# Side-chain swaps in a minibinder against phage Mu gp27

The target is gp27, the probable terminase small subunit of Escherichia phage Mu.

Target sequence: MDRKTRGRASKVDLLPENVRKTLHEMLRDKAIPQARILEEINALIEDAGLPDEMKLSRSGLNRYATNVEQVGHNLRQMREMTSALTAELGDKPMGETTKLILEMARSQLFKAMMRQIENPESDVDIDLLKNAMLAAQRLESTAMSSHRREKEIRQAFAEEAANAVSEELRGQDGISEELEQRIRDVLLGKA

Starting binder sequence: MSRRLRRALERLKRRIRRRGVPSFYVDTVDVIMDLAENFSPEKQQLLREIAEDLMEEGVELESTVTILMIVVLVFLL

Predicted structure:
């Protein structure tokens, strides 16, 4: 079971900006082997006079690079979906709900781009945003829709959202089961 | 937007700034406030109650913002 780690500042986030910028530039070049990146970054850490504890391990670099690649992939997919949905609906009146969800997705994509696709403390579920965009697209494209089909689409997203809330609270000690259940009930329309 | 919801979300933003949590969470709360402007009074009350309960129980500020965004997404659909 893979768990998305709730973002705290990584050791990389504590490095001087020039070192972090160099690391991200080297990671973007897929021709550079990680062993080379490790050597260059640790040399910069040493040249900056930082303690040896700040040097990266091979496994630490690999975990960081993997997370950065996954975040970048997810954000690229979200940008592509946002563009496709906008193009698909730009010829037709866009529903107010769809417009607002697209604005939310663009805002989150803009924030992620400003962070230069670093391994961010991801606190918005990008997959959930993608699924909200898909649900909105299905609702917009249902011709004189069956009330049942619309209800099914909304309910499926609400169930996914409720599970995301439960996952978000997982691992936080002292959070009452009553609070989690109340939030789930609101999302599922049982409030 | 109701004055009580605005006050709760402004309080959340102040806590985020004070605790040194990344500023993009403040931006996210601003997006939540913009979207909530269009919610019914009932949905605004639910959002406020959830925000206050999360903060009172000591849920991490990052998670509080994330959960509120999830609630907003459901309310939009």
């Amino acid at each position: 079971m893979d768990r998305k780690t709730r973002g705290r500042a990584s050791k990389v986030d504590l490095l001087p900006e020039n070192v972090r910028k160099t690391l991200h530039e080297m990671l973007r070049d897929k021709a550079i082997p990680q062993a080379r990146i490790l050597e260059e970054i640790n040399a910069l850490i040493e040249d900056a006079g930082l303690p040896d504890e700040m040097k990266l391990s091979r496994s630490g670099l690999n975990r960081y690079a993997t997370n950065v690649e996954q975040v970048g992939h997810n954000l690229r997919q979200m940008r592509e979906m946002t563009s496709a949905l906008t193009a698909e609906l730009g010829d037709k009146p866009m529903g107010e709900t769809t417009k607002l969800i697209l604005e939310m997705a663009r805002s989150q994509l803009f924030k992620a781009m400003m962070r230069q696709i670093e391994n961010p403390e991801s606190d918005v579920d990008i997959d959930l945003l993608k699924n909200a965009m898909l649900a909105a697209q299905r609702l917009e494209s249902t011709a004189m829709s069956s009330h049942r089909r619309e209800k099914e689409i909304r309910q499926a997203f609400a169930e996914e959202a409720a599970n995301a809330v439960s996952e978000e609270l997982r691992g936080q000690d002292g959070i009452s089961e009553e609070l989690e259940q109340r939030i789930r009930d609101v999302l599922l329309g049982k409030a | 937007m109701s004055r009580r919801l605005r006050r709760a979300l402004e309080r959340l933003k102040r806590r985020i700034r004070r605790r040194g949590v990344p500023s993009f969470y403040v931006d996210t709360v601003d997006v939540i406030m913009d979207l909530a402007e269009n919610f019914s009074p009932e949905k605004q009350q639910l959002l406020r109650e959830i925000a206050e309960d999360l903060m009172e129980e000591g849920v991490e500020l990052e998670s509080t913002v994330t959960i509120l965004m999830i609630v907003v997404l459901v309310f939009l659909l």

All structures and binding effects described here are computed predictions, and none has been measured.

1. What happens when the starting binder, our first template, takes three swaps: threonine 28 to tyrosine, aspartate 53 to tryptophan and isoleucine 70 to valine? Thr28 grazes target Gln108 and Val124, Asp53 meets target Leu179 and forms a salt bridge with Arg182, and Ile70 rests on target Leu128, Ala161, Ala164 and Val165. The set is predicted to impair binding, with some doubt, so the template stays. The binder shifts, and Tyr28 reaches target Leu75 and Ala112, but Trp53 loses the salt bridge and Val70 keeps only Ala161. Either loss could be responsible.

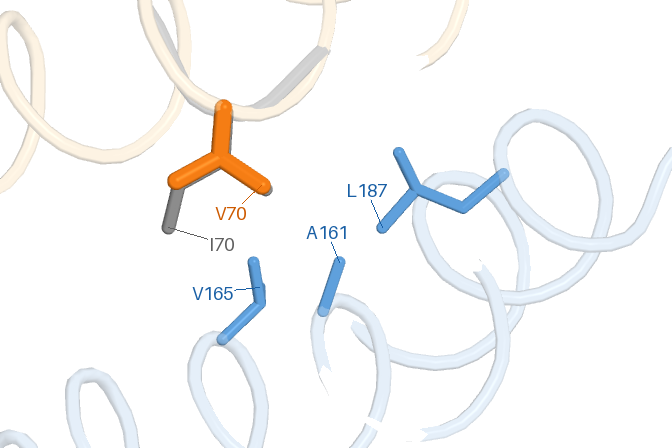
Isoleucine 70 to valine near target Ala161, Val165 and Leu187, with the old binder overlaid on the new pose, the old side chain gray, the new one orange and target residues blue. Each close-up shows one of several predicted models, with close polar atoms joined by dashes; the text goes by what most predictions agree on, which may be fewer bonds.

2. How does a variant fare with threonine 28 to isoleucine, alanine 36 to valine and glutamate 62 to lysine? Thr28 makes only light contact, Ala36 has no steady partner, and Glu62 brushes target Arg6 and Asp123. Predicted binding is about the same, and the swaps are dropped. In a shifted pose, Ile28 meets target Leu75 and Ile117, and Lys62 pairs with target Asp13. Lost packing on target Met104, Leu128 and Val186 may offset these gains.

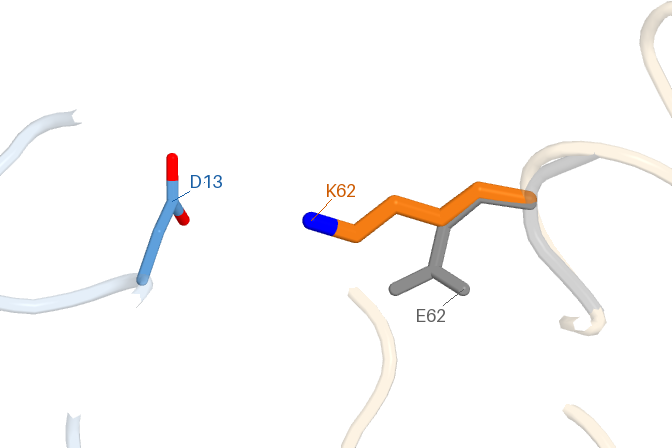
Glutamate 62 to lysine, shown with target Asp13.

3. What does glutamate 57 to tyrosine do? Glu57, in the binder's third helix, hydrogen-bonds to target Ser176 and lies against Leu179. The swap is predicted to leave binding much as it is, so the template stands. Tyr57 keeps the Leu179 contact without the hydrogen bonds, which suggests that they are dispensable.

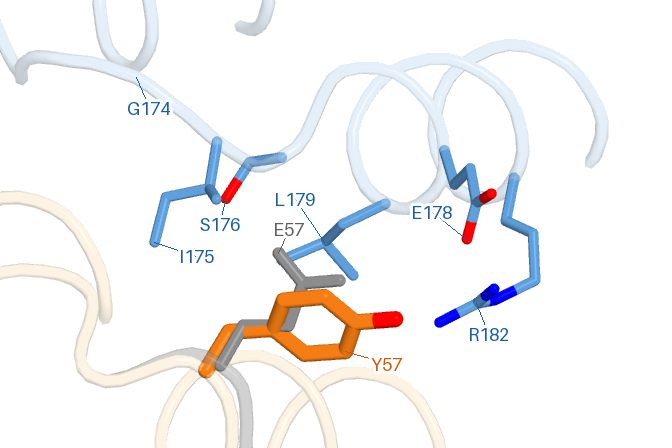
Glutamate 57 to tyrosine near target Ser176 and Leu179.

4. What follows from glutamate 60 to arginine? This loop residue touches target Gln172 and hydrogen-bonds to it through its own backbone. The prediction is that the swap probably impairs binding, and it is not kept. Arg60 retains Gln172 and forms a salt bridge with target Asp123, but it also nears target Arg6 as the binder shifts. Repulsion between the positive charges may contribute.

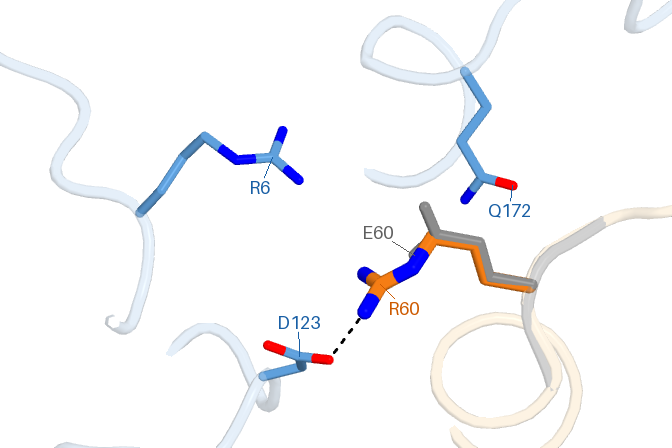
Glutamate 60 to arginine among target Arg6, Asp123 and Gln172.

5. Does leucine 73 to methionine make a difference? Leu73, in the fourth helix, sits against target Leu129 and Phe157. Modelled binding hardly changes, and the template is retained. The binder repositions, with Met73 on target Phe110 instead, so one hydrophobic contact may simply stand in for others.

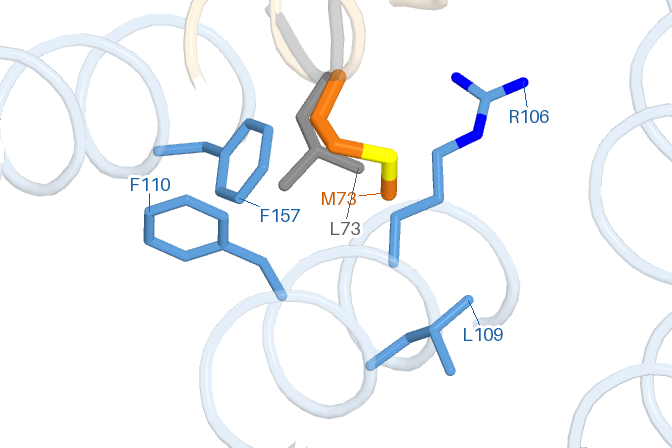
Leucine 73 to methionine near target Phe110 and Phe157.

6. What about arginine 48 to glutamine, threonine 66 to isoleucine and leucine 73 to threonine? Arg48 has no steady partner, Thr66 touches target Glu168, and Leu73 lies on target Leu129 and Phe157. This variant is tentatively predicted to impair binding and is set aside. The pose moves: Ile66 adds target Met114, Thr73 trades Leu129 for target Ser107, and binder Asp53 loses its salt bridge. A small polar threonine plausibly suits this hydrophobic patch poorly, though its effect is not isolated.

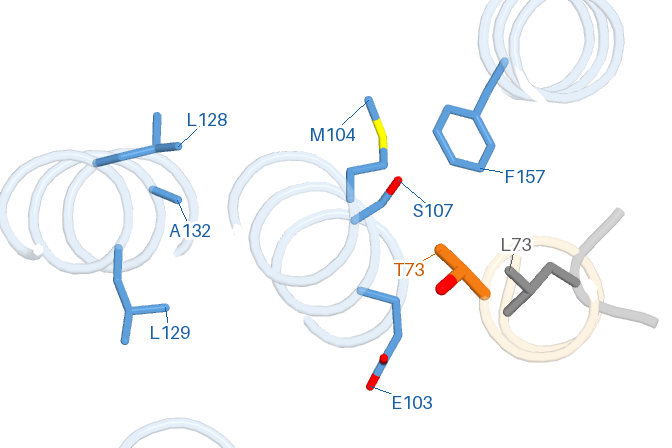
Leucine 73 to threonine among target Ser107, Leu129 and Phe157.

7. What is the effect of threonine 28 to aspartate? Thr28, in the second helix, only skims target Gln108 and Val124. The swap is predicted to improve binding, and this variant becomes the template. Asp28 hydrogen-bonds to Gln108 and forms a salt bridge with target Lys111. The short carboxylate probably helps by turning a loose approach into specific polar contacts.

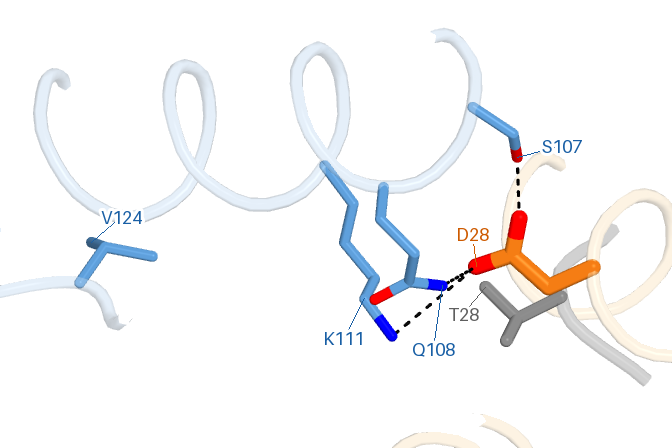
Threonine 28 to aspartate near target Gln108, Lys111 and Val124.

8. How do valine 59 to alanine, threonine 64 to valine and leucine 73 to methionine act together? Val59 touches target Leu169 and Ile175, Thr64 has no steady partner, and Leu73 now contacts target Ile101, Met104, Leu129 and Phe157. They are predicted to improve binding slightly, and all three enter the template. Ala59 keeps Ile175, Val64 still lacks a partner, and Met73 exchanges Ile101 for target Leu128. Flexible methionine may fit the patch well, but it was neutral alone in variant 5, so the credit cannot be assigned.

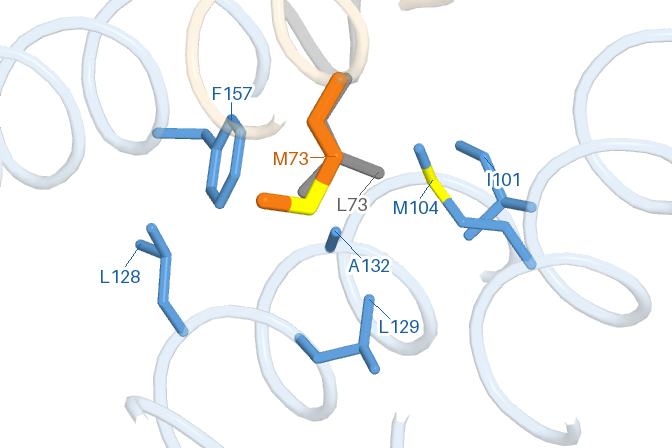
Leucine 73 to methionine among target Met104, Leu128, Leu129 and Phe157.

9. What comes of serine 23 to proline, aspartate 28 to threonine and glutamate 60 to arginine? Ser23 makes no lasting contact, Asp28 pairs with target Lys111, and Glu60 holds target Gln172. The combination is predicted to impair binding and is discarded. In an altered pose, Pro23 meets target His24 and Val68, Thr28 hydrogen-bonds to target Gln108, and Arg60 pairs with target Asp123. The Lys111 salt bridge is gone, as is some packing on target Met104, Ile175 and Ile183. Variant 4 makes Arg60 a suspect, though the other swaps may share the blame.

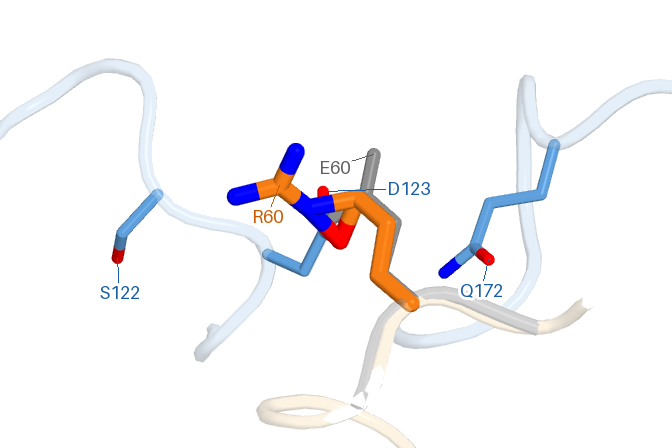
Glutamate 60 to arginine near target Ser122, Asp123 and Gln172.

10. What if aspartate 28 to threonine comes instead with leucine 35 to histidine and leucine 76 to glutamine? Asp28 pairs with target Lys111, Leu35 rests on target Leu100 and Met104, and Leu76 on target Leu100 and Ile101. These swaps are predicted to improve binding, giving a new template. Thr28 and His35 have no steady partners and Gln76 only grazes the target, while binder Leu77 gains target Thr97, Leu100 and Met104. The terminal leucine may benefit from the vacated surface, but the contacts do not fully explain a gain amid so many losses.

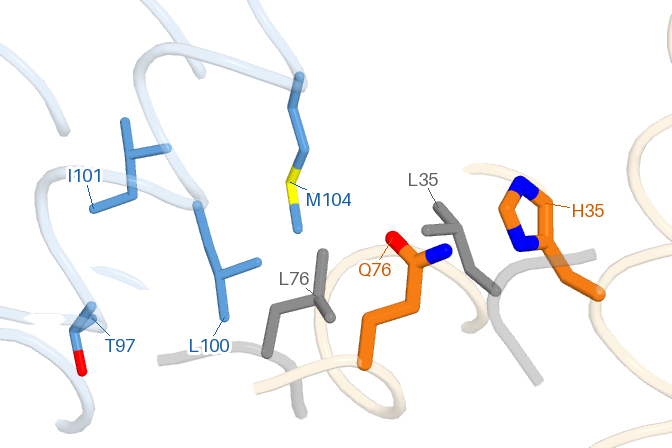
Leucine 76 to glutamine and leucine 35 to histidine near target Thr97, Leu100, Ile101 and Met104.

11. How does this template respond to glutamate 60 to arginine alone? Glu60 still touches target Gln172 and bonds to it through the backbone. The swap is predicted to impair binding, so glutamate stays. Arg60 keeps Gln172 but lies near target Arg115, and the displaced binder loses packing on target Leu128, Leu129 and Ile175. Every variant with Arg60 changes pose, which suggests that a long positive side chain here unsettles the wider interface.

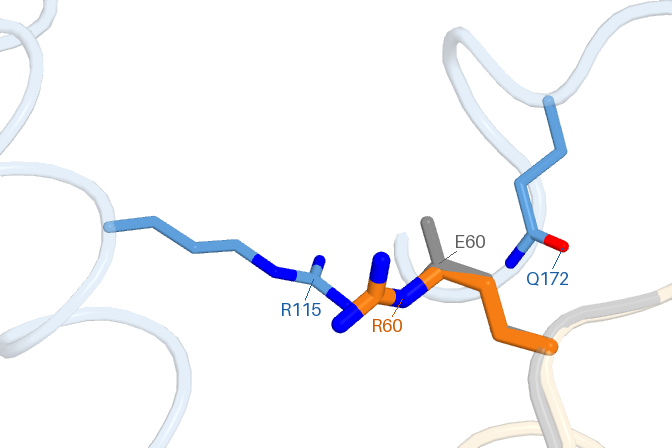
Glutamate 60 to arginine, shown with target Arg115 and Gln172.

12. Does leucine 77 to isoleucine matter? The binder's last residue lies against target Thr97, Leu100, Met104, Arg154 and Phe157. No appreciable change in binding is predicted, and the template keeps leucine. Ile77 touches the same residues, so this site seems to accept either branching pattern in a hydrophobic side chain of that size.

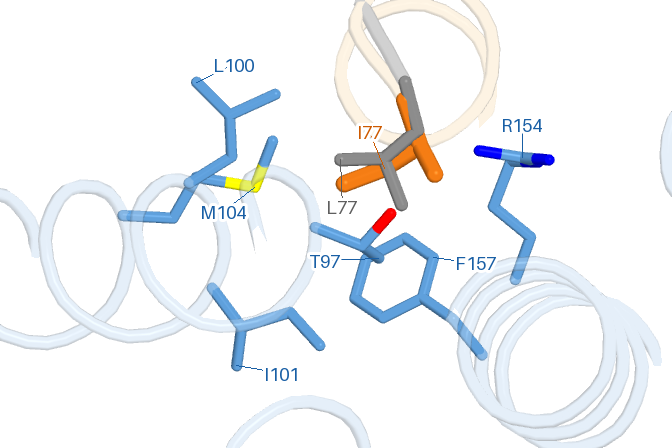
Leucine 77 to isoleucine among target Thr97, Leu100, Met104, Arg154 and Phe157.

13. What results from aspartate 27 to glutamate, aspartate 53 to glycine and glutamate 60 to serine? Asp27 pairs with target Arg115, Asp53 contacts target Leu179 and Arg182, and Glu60 holds target Gln172. Predicted binding stays roughly level, and the template is unchanged. Positions 27 and 53 lose their salt bridges, while Ser60 keeps the backbone bond to Gln172, hydrogen-bonds to the backbone of target Gly7 and touches Arg8. Either those salt bridges add little or the new contacts compensate.

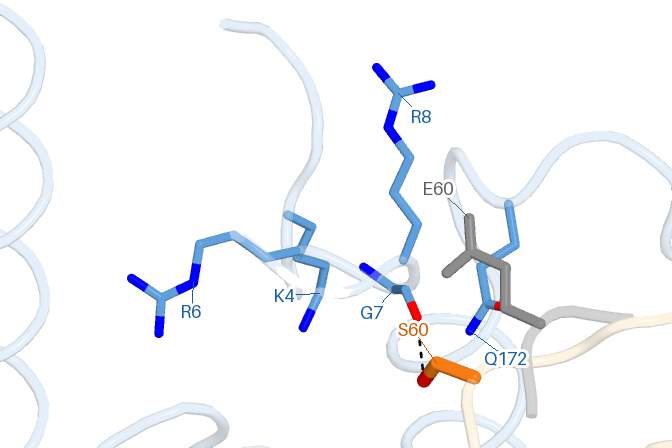
Glutamate 60 to serine near target Gly7, Arg8 and Gln172.

14. Where do proline 22 to histidine, isoleucine 50 to leucine and glutamate 60 to leucine lead? The old residues touch target Asn119, Ile183 and Gln172, respectively. Together the swaps are predicted to impair binding, and none is kept. His22 hydrogen-bonds to Asn119 and adds target Gly7 and Asp13, and Leu60 retains Gln172. However, Leu50 only brushes target Leu179, Arg182 and Ile183, while binder Met73 loses target Leu129 and binder Leu77 loses target Met104. Looser hydrophobic packing may outweigh the new loop contacts.

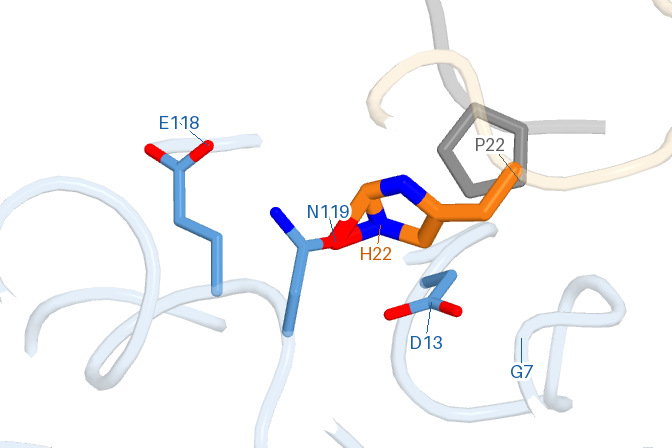
Proline 22 to histidine near target Gly7, Asp13 and Asn119.

15. What does glutamate 57 to leucine change? Glu57 hydrogen-bonds to target Ser176 and leans on Leu179. Binding is predicted to be about the same, so the template remains. Like tyrosine in variant 3, Leu57 keeps only Leu179, again implying that the bonds to Ser176 are not essential.

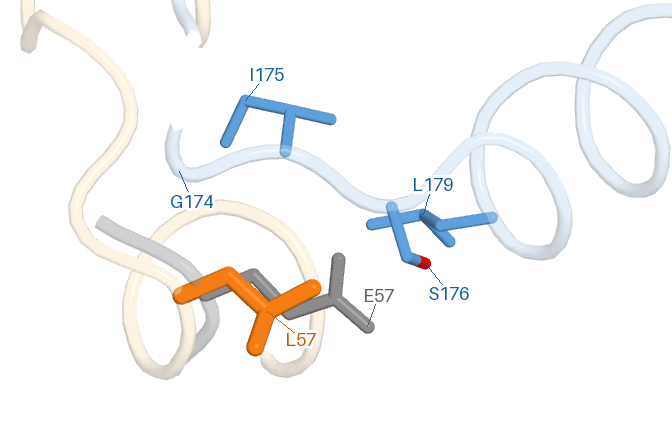
Glutamate 57 to leucine near target Ile175, Ser176 and Leu179.

The best design overall is variant 10, which is predicted to bind far better than the starting binder. It carries leucine 35 to histidine, valine 59 to alanine, threonine 64 to valine, leucine 73 to methionine and leucine 76 to glutamine, with position 28 back at threonine.

Final binder sequence: MSRRLRRALERLKRRIRRRGVPSFYVDTVDVIMDHAENFSPEKQQLLREIAEDLMEEGAELESVVTILMIVVMVFQL

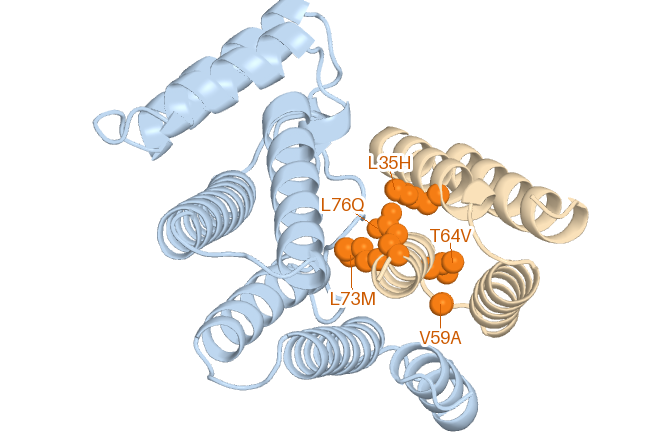
The whole final complex, with the target pale blue, the binder pale orange and side chains that differ from the start as orange spheres.

The predictions favor a binder that lays a broad hydrophobic face against the target's helices. Binder Ile67, Ile70, Met73, Val74 and Leu77 cover a surface that includes target Leu100, Met104, Leu128, Leu129, Phe157, Val165 and Leu169. Binder Leu46, Ile50, Leu54, Val71 and Phe75 cover target Leu179, Ile183, Val186 and Leu187. Leucine or methionine suits position 73, and leucine or isoleucine suits 77. Polar residues at 35 and 76 are favored in the one combination tried.

Around this face, binder Ser63 hydrogen-bonds to target Glu168 and Gln172, and the backbone at position 60 also holds Gln172. Acidic binder residues at 27, 49 and 53 meet target Arg115 and Arg182, although the salt bridges from 27 and 53 appear replaceable, as do the hydrogen bonds from 57. Aspartate at 28 helps on its own, but the best design does without it.

The predictions argue most clearly against arginine at 60. More tentatively, because these swaps came with others, they disfavor valine at 70, threonine at 73 and leucine at 50. No variant that shifts the binder's pose is predicted to improve binding, whatever new contacts it brings.